Designing a minibinder against a DUF5615 domain-containing protein

The target is a bacterial DUF5615 domain-containing protein, or possibly one domain of it.

Target sequence: MKILIDMNLSPDWVAVFGRYNITAVHWSTVGDTREKDSVIMEWARTNGYIVFTHDLDFGSLLAATGANTPSVIQVRTQDILPSSIENIVISALNQFESSLFSGALLTVDKAQSRVRILPIKRG

Its binding site combines a helical stretch rich in leucine and alanine with strands and loops that carry several arginines. The binder has 69 residues and meets this site with two helices.

Starting binder sequence: QLYEEYRERYREQKKRQIRRFYKRLMEAVERFLEYLEREGGVSREEANRLEDEMMDYLFRKLREAYNAV

Predicted complex (target, then binder):
């Protein structure tokens, strides 16, 4: 499992995921910090990364394009600091690992995490 | 040739405008349901359920608008 951390989440998540033997990179170490979301998504797809974000942008791209990959983990908590939400994020990853491997939009929340299997269907 | 390149750039700009528009709607949904939870009108669990239903609707409309370009 490889995680690409979006610019709107702390680079400290790299070390957090590392403690659980999860490879992670923050986008600031990969490319242009002002890069378009579509380019970030294509990079993640091509290199086998799951996108980790607090923003609606990546889920919206999955919906708009009907893509099967990359999987996106969208955090929907008010506090996004790793010290505050580490346990619920790791728990959600463990719970939905097979879905994330095959293609999913995972919404992480303190009450309940929810998964949508890709492609996001219409009709 | 240049005309076709112009039309492709126009379509991409239109797609970005559509995504921005629907993102604003999705953000408004989040704020409204957060307000309802705070004022005691719904529980956190009910707000999440309503939000997911509204997001599914917006995802569908976004897909339709995106494909019409």
């Amino acid at each position: 499992m490889k995680i690409l951390i979006d610019m709107n989440l702390s680079p400290d998540w790299v070390a957090v995921f590392g403690r659980y033997n999860i490879t992670a990179v923050h986008w600031s170490t990969v490319g242009d910090t002002r890069e378009k979301d579509s380019v970030i998504m294509e990079w993640a797809r091509t290199n086998g990364y799951i996108v980790f974000t607090h923003d609606l942008d990546f889920g919206s791209l999955l919906a708009a394009t009907g893509a099967n990959t990359p999987s996106v983990i969208q955090v929907r908590t008010q506090d996004i600091l790793p010290s505050s939400i580490e346990n619920i994020v790791i728990s959600a990853l463990n719970q939905f690992e097979s879905s994330l491997f095959s293609g999913a939009l995972l919404t992480v929340d303190k009450a309940q995490s929810r998964v949508r299997i890709l492609p996001i269907k219409r009709g | 040739q240049l005309y076709e390149e112009y039309r492709e750039r126009y379509r991409e700009q239109k797609k970005r405008q559509i995504r921005r528009f629907y993102k604003r709607l999705m953000e408004a949904v989040e704020r409204f349901l957060e307000y309802l939870e705070r004022e005691g009108g719904v529980s956190r669990e009910e707000a999440n359920r309503l939000e997911d239903e509204m997001m599914d609707y917006l995802f569908r409309k976004l897909r339709e608008a995106y494909n019409a370009v």

Structures and binding changes alike come from computation, with nothing measured. Each mutant is made from, and compared with, the best design so far, called the working design. Target residues are always marked as such, and all others belong to the binder.

1. Q: True or false: E34->D/R44->M would boost the binder's affinity for the target. A: True, predicted affinity goes up. On helix 1, E34 hydrogen-bonds to target Q78, whereas the shorter D34 forms a salt bridge with target R76. On helix 2, M44 gives up the arginine's salt bridge to target D109 but still rests against target A111. E30 and N48 also gain hydrogen bonds, so the benefit may be partly indirect. Both replacements enter the working design.

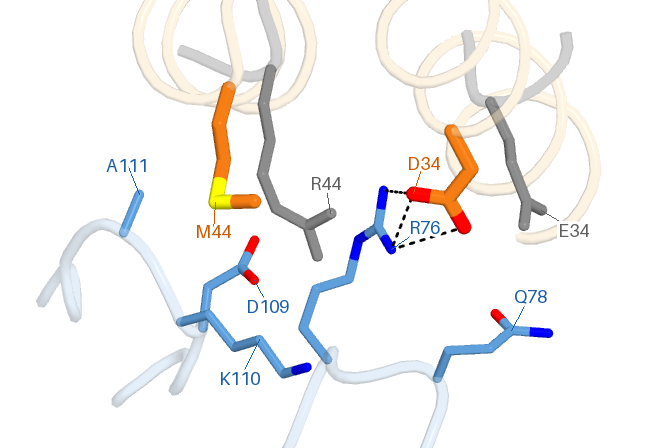
E34->D/R44->M near target R76, Q78, D109 and A111, with old side chains gray, new ones orange and target residues blue. These views use one predicted model apiece and draw its polar contacts as dashes; only those that persist from model to model count as bonds in the text.

2. Q: Can you tell whether E51->S/N67->S improves or worsens binding? A: It worsens predicted binding greatly. E51, on helix 2, pairs with the positive charges of target R76 and R114, while serine manages only a hydrogen bond to the former. E30 loses contacts too. N67 merely grazes target R122 before its replacement, so the loss at 51 is the likelier cause.

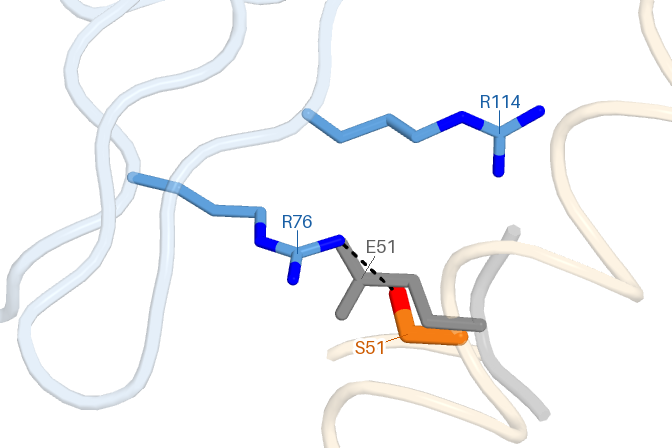
E51->S beside target R76 and R114.

3. Q: Is binding better after D52->G/R60->L/R63->E, or not? A: Not better; it is predicted to be about unchanged. Along helix 2, glycine drops the salt bridges from D52 to target R114 and R116, L60 leaves target R122 and G123, and E63 loses the hydrogen bond to the backbone of target I120. New contacts from N48 to target Q112 and R114 may compensate, but hardly explain so much tolerance. The working design stays.

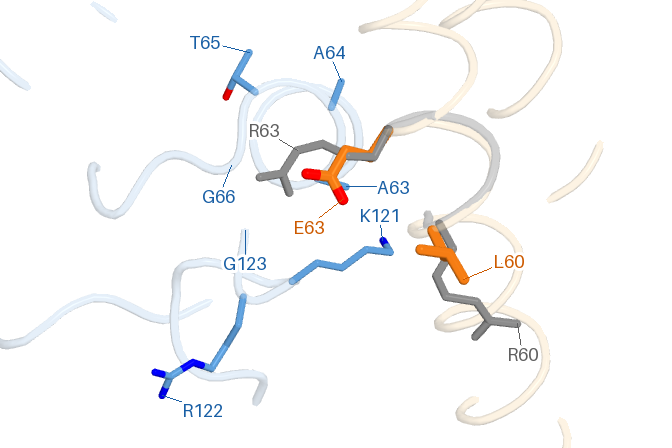
R60->L/R63->E near target A64, K121, R122 and G123.

4. Q: True or false: compared with the working design, E30->D/D52->W changes binding very little. A: False; modelled binding deteriorates sharply. D30 keeps the salt bridge to target R76 but no longer reaches target L56 or Q74. W52 lies across target R114, V115 and R116 without pairing charges, and N48 loses its hold on target R114. Since mutant 3 tolerates losing the charge at 52, tryptophan's bulk or the shorter reach at 30 seems a better explanation.

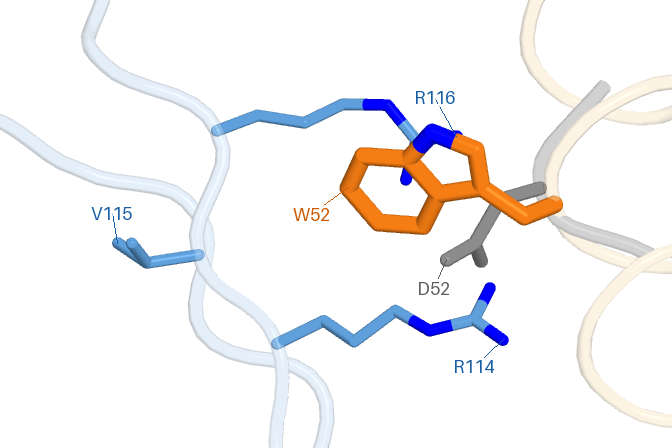
D52->W beside target R114, V115 and R116.

5. Q: Is R16->N/M55->W/F59->Y something I'd regret ordering, binding-wise? A: Not really; computed binding is about the same. N16 removes a positive charge near target K36. W55 packs against target L56 and R116, which methionine only brushes, and Y59 retains the phenylalanine's contacts with target A63, L105, R116 and I120. E30 loses contacts, perhaps cancelling any gain. These replacements are not kept.

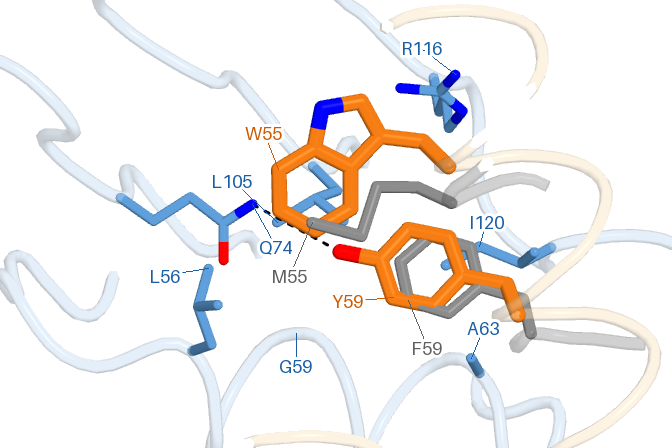
M55->W/F59->Y among target L56, A63, L105, R116 and I120.

6. Q: Does binding survive E30->R/F59->L intact? A: No, it is predicted to weaken severely. The mutant cannot be placed reliably on the target, so its contacts are unknown. Arginine at 30 would bring a positive charge toward target R76, the glutamate's partner, and leucine may underfill the largely nonpolar patch that F59 occupies. Either could be responsible.

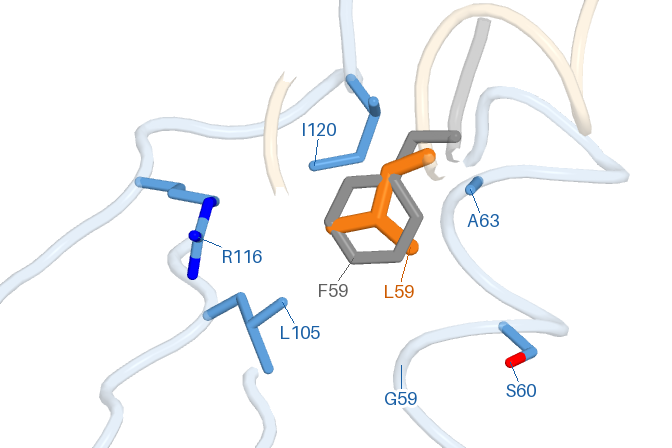
F59->L among target A63, L105, R116 and I120.

7. Q: True or false: R19->K/M26->E/E27->Y would boost affinity. A: False; expected affinity falls steeply. In the working design, these helix 1 residues cover leucines: R19 touches target L61, while M26 and E27 touch target L56. The mutant has no dependable bound structure. One plausible cost is forcing a charged glutamate against target L56 where a nonpolar methionine sat.

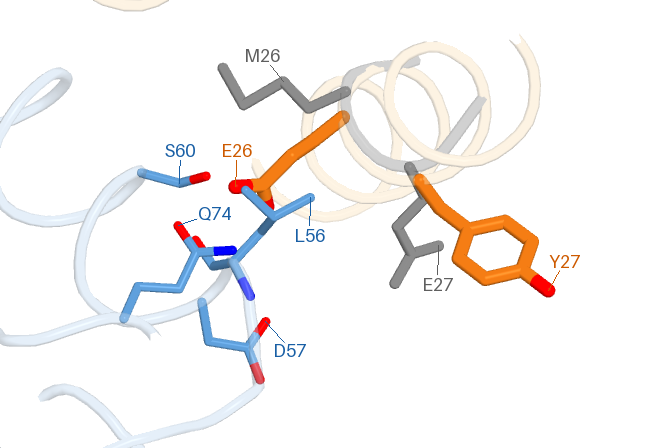
M26->E/E27->Y, laid onto the working design's pose, near target L56, D57, S60 and Q74.

8. Q: Can you tell whether D34->E/F59->V/R63->I improves or worsens binding? A: It makes computed binding far worse. How the mutant docks is uncertain. E34 reverses an earlier replacement, and isoleucine cannot supply the side-chain hydrogen bond that arginine can offer target I120. Valine is also much smaller than the ring at 59. Together with mutants 5 and 6, this suggests that 59 needs an aromatic side chain, although it is never changed alone.

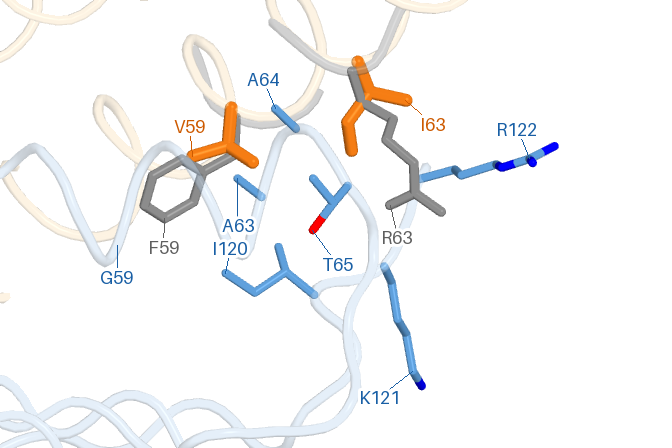
F59->V/R63->I, overlaid on the working design's pose, near target A63, A64, I120 and R122.

9. Q: Is binding better after E30->Y/R60->A/N67->E, or not? A: Better, yes, in the prediction. Y30 gives up the glutamate's polar bonds but still lies against target L56 and R76, surfaces that suit a broad ring. A60 largely withdraws from target R122, while E67 forms a salt bridge with it. Removing a positive charge and adding a negative one plausibly suits that arginine, though the contributions cannot be separated. All three replacements are carried forward.

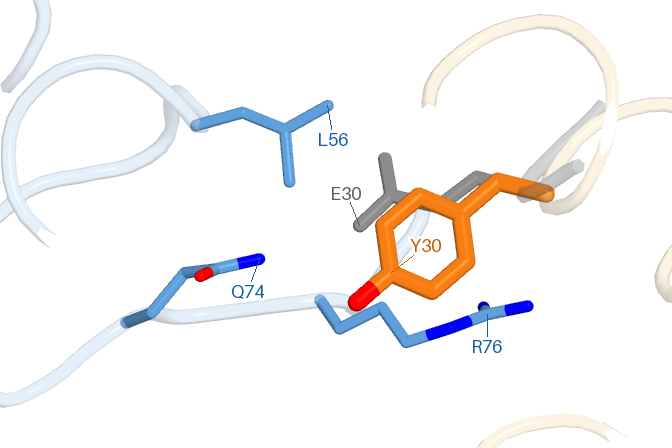
E30->Y beside target L56, Q74 and R76.

10. Q: True or false: compared with the working design, R19->N/E67->L changes binding very little. A: False; predicted binding deteriorates. The short, polar N19 scarcely reaches target L61, against which the arginine rests. L67 loses the salt bridge to target R122 and finds no lasting substitute, and R63 shifts its hydrogen bond from target I120 to target A64. Lost packing and lost charge pairing may both contribute.

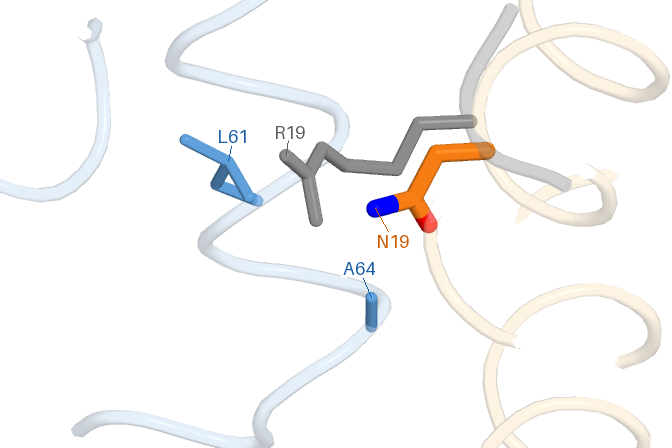
R19->N beside target L61 and A64.

11. Q: Would I regret ordering Y30->M/R63->Q? A: Probably; modelled binding gets worse. M30 touches the same target residues as tyrosine, L56 and R76. Q63, however, loses the arginine's packing against target A64 and R122 and its bond to the backbone of target I120. That looks like the cause, but mutant 3 tolerates similar losses, so the missing ring at 30 may matter as well.

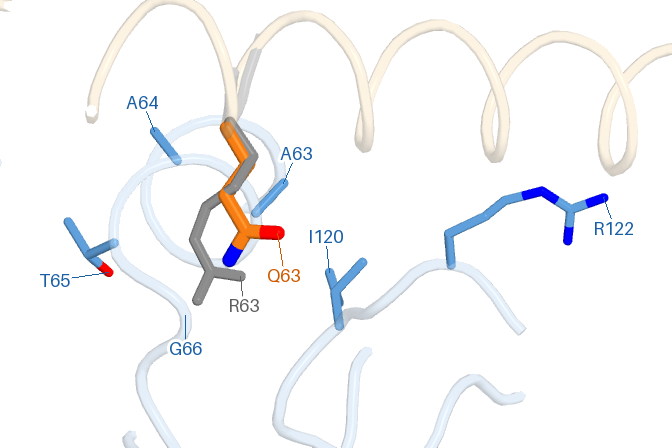
R63->Q near target A63, A64, I120 and R122.

12. Q: Does binding survive L62->S/Y66->L intact? A: No, predicted binding weakens drastically. Near the end of helix 2, L62 sits against target S60 and A64, and Y66 also covers target A64. Such small target residues probably need sizeable partners to close the gap between helices. Serine removes much of that nonpolar surface and leucine removes the ring, but no trustworthy pose is available to confirm this reading.

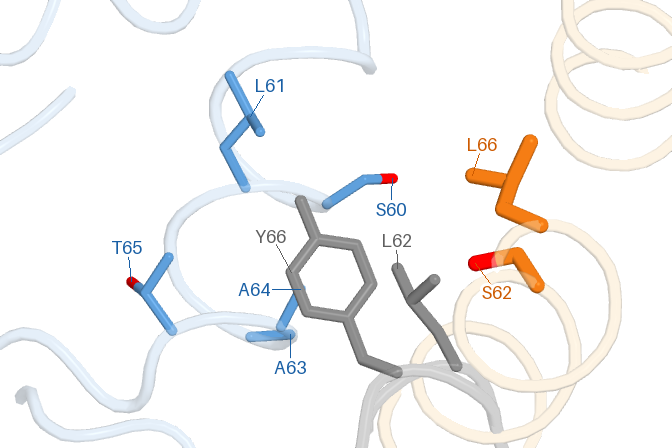
L62->S/Y66->L near target S60, L61, A64 and T65.

13. Q: True or false: M55->V/E67->N would boost affinity. A: False; computed affinity goes down. V55 packs against target R116, which methionine only skims, and F59 gains contact with target G59. N67, though, loses the salt bridge to target R122. As in mutant 10, removing that charge accompanies a decline, making it the likelier cause.

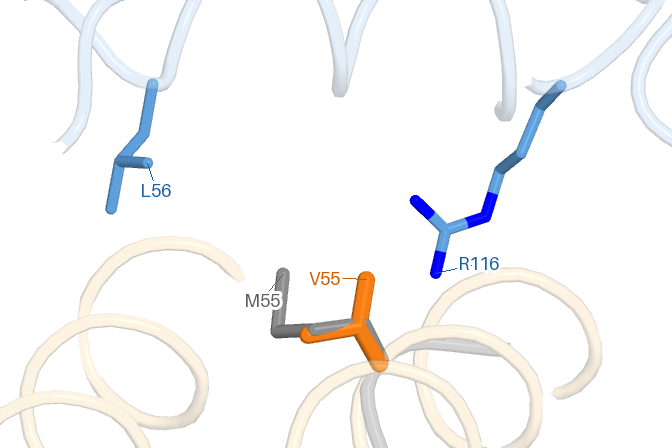
M55->V beside target L56 and R116.

14. Q: Can you tell whether R16->D/D34->Y improves or worsens binding? A: Neither; the prediction looks neutral. D16 removes a positive charge near target K36 without forming a stable contact. Y34 exchanges the salt bridge to target R76 for packing and a hydrogen bond with target Q78. This may be an even trade, suggesting that 34 need not be acidic. The working design stays.

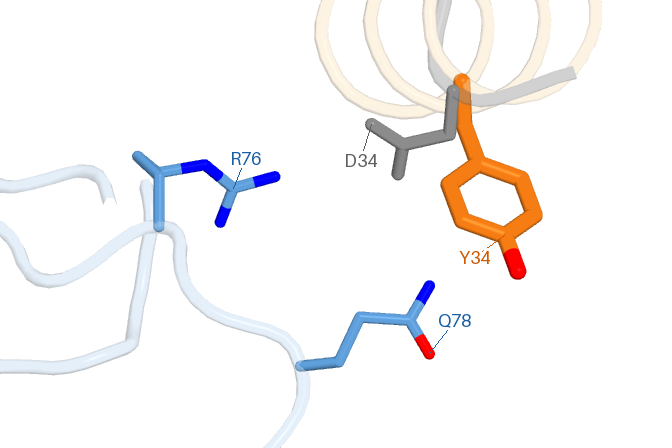
D34->Y beside target R76 and Q78.

15. Q: Is binding better after E27->D/N48->S/L62->F, or not? A: Not better; it is predicted to be far worse. E27 has little contact to lose, but N48 hydrogen-bonds to target R114 and L62 fits against target S60 and A64. Serine may be too short at 48, or phenylalanine too bulky at 62. With the mutant's placement unresolved, both remain conjectures.

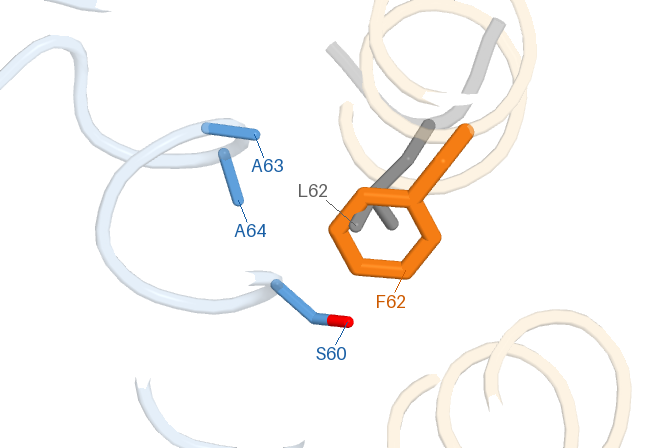
L62->F beside target S60, A63 and A64.

16. Q: True or false: compared with the working design, N48->E/Y66->V changes binding very little. A: False; modelled binding deteriorates badly. E48 leaves target R114 for the loop spanning target D109 to Q112. It hydrogen-bonds to the backbone there, but repulsion from target D109 may outweigh those bonds. V66 still touches target A64 with a smaller side chain, while R63 loses its packing there, so the end of helix 2 may suffer too.

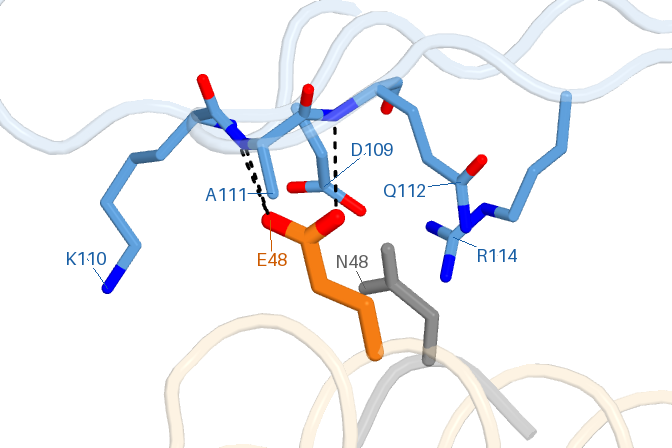
N48->E near target D109, K110, A111, Q112 and R114.

17. Q: Is D56->E/E67->N something I'd regret ordering? A: Probably; binding is expected to get worse. The longer E56 preserves the salt bridge to target R116, but N67 again forfeits the one to target R122. Elsewhere, M44 parts from target A111 and E51 loses its salt bridge to target R76. The result fits a useful role for E67 without clearing the replacement at 56.

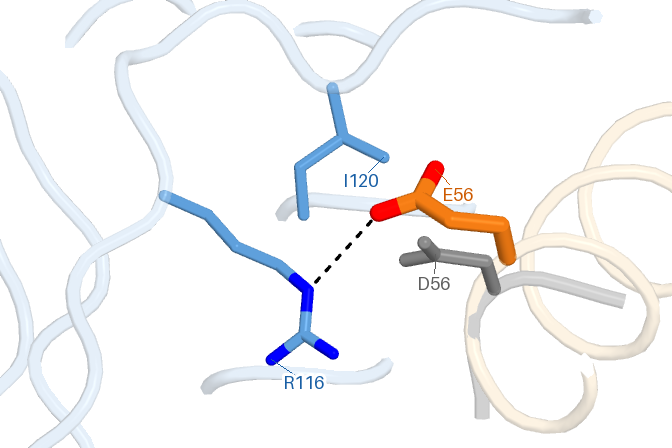
D56->E beside target R116 and I120.

18. Q: Does binding survive R19->L/E53->A intact? A: Yes, and it is predicted to improve. L19 lies against target L61 as arginine does, but offers that nonpolar partner an uncharged surface, probably a better match. Y66 also gains contact with target T65. Position 53, on helix 2, makes no lasting target contact in either form, although alanine could help by favoring the helix. Both replacements are kept.

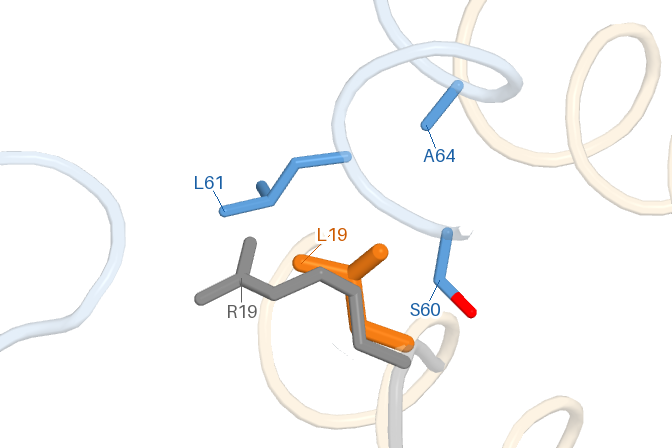
R19->L beside target S60, L61 and A64.

Mutant 18 is the best design overall, with far better predicted binding than the start and a confidently modelled interface. It carries R19->L/E30->Y/E34->D/R44->M/E53->A/R60->A/N67->E.

Final binder sequence: QLYEEYRERYREQKKRQILRFYKRLMEAVYRFLDYLEREGGVSMEEANRLEDAMMDYLFAKLREAYEAV

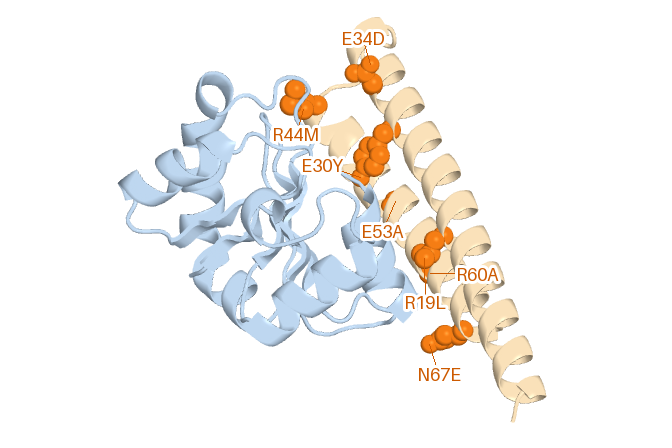
The whole final complex, with the target pale blue, the binder pale orange and side chains that differ from the start shown as orange spheres.

What does this target want from a binder? Every mutant combines replacements, so preferences at single positions are inferences. The predictions favor nonpolar cover for the target's helical stretch and its neighbors: leucine at 19 against target L61, tyrosine at 30 against target L56 and R76, and an aromatic ring at 59 against target A63, L105, R116 and I120. Leucine at 62 and tyrosine at 66 complete the cover around target A64.

Around this core, the predictions favor acidic or polar partners for the target's arginines: E51 and a neutral N48 at target R114, and E67 at target R122. D56 pairs with target R116 and K23 with target D55 and D57, though neither charge is ever removed to test it. Positions 16, 34 and 60 appear more permissive, and 52 can lose its charge in at least one combination.

The predictions argue against smaller aliphatic residues at 59 or 66, serine or phenylalanine at 62, and loss of the acid at 51 or 67. They also disfavor mutants with tryptophan at 52, a charge at 26 against target L56, or like charges brought together, as with arginine at 30 near target R76 or glutamate at 48 near target D109.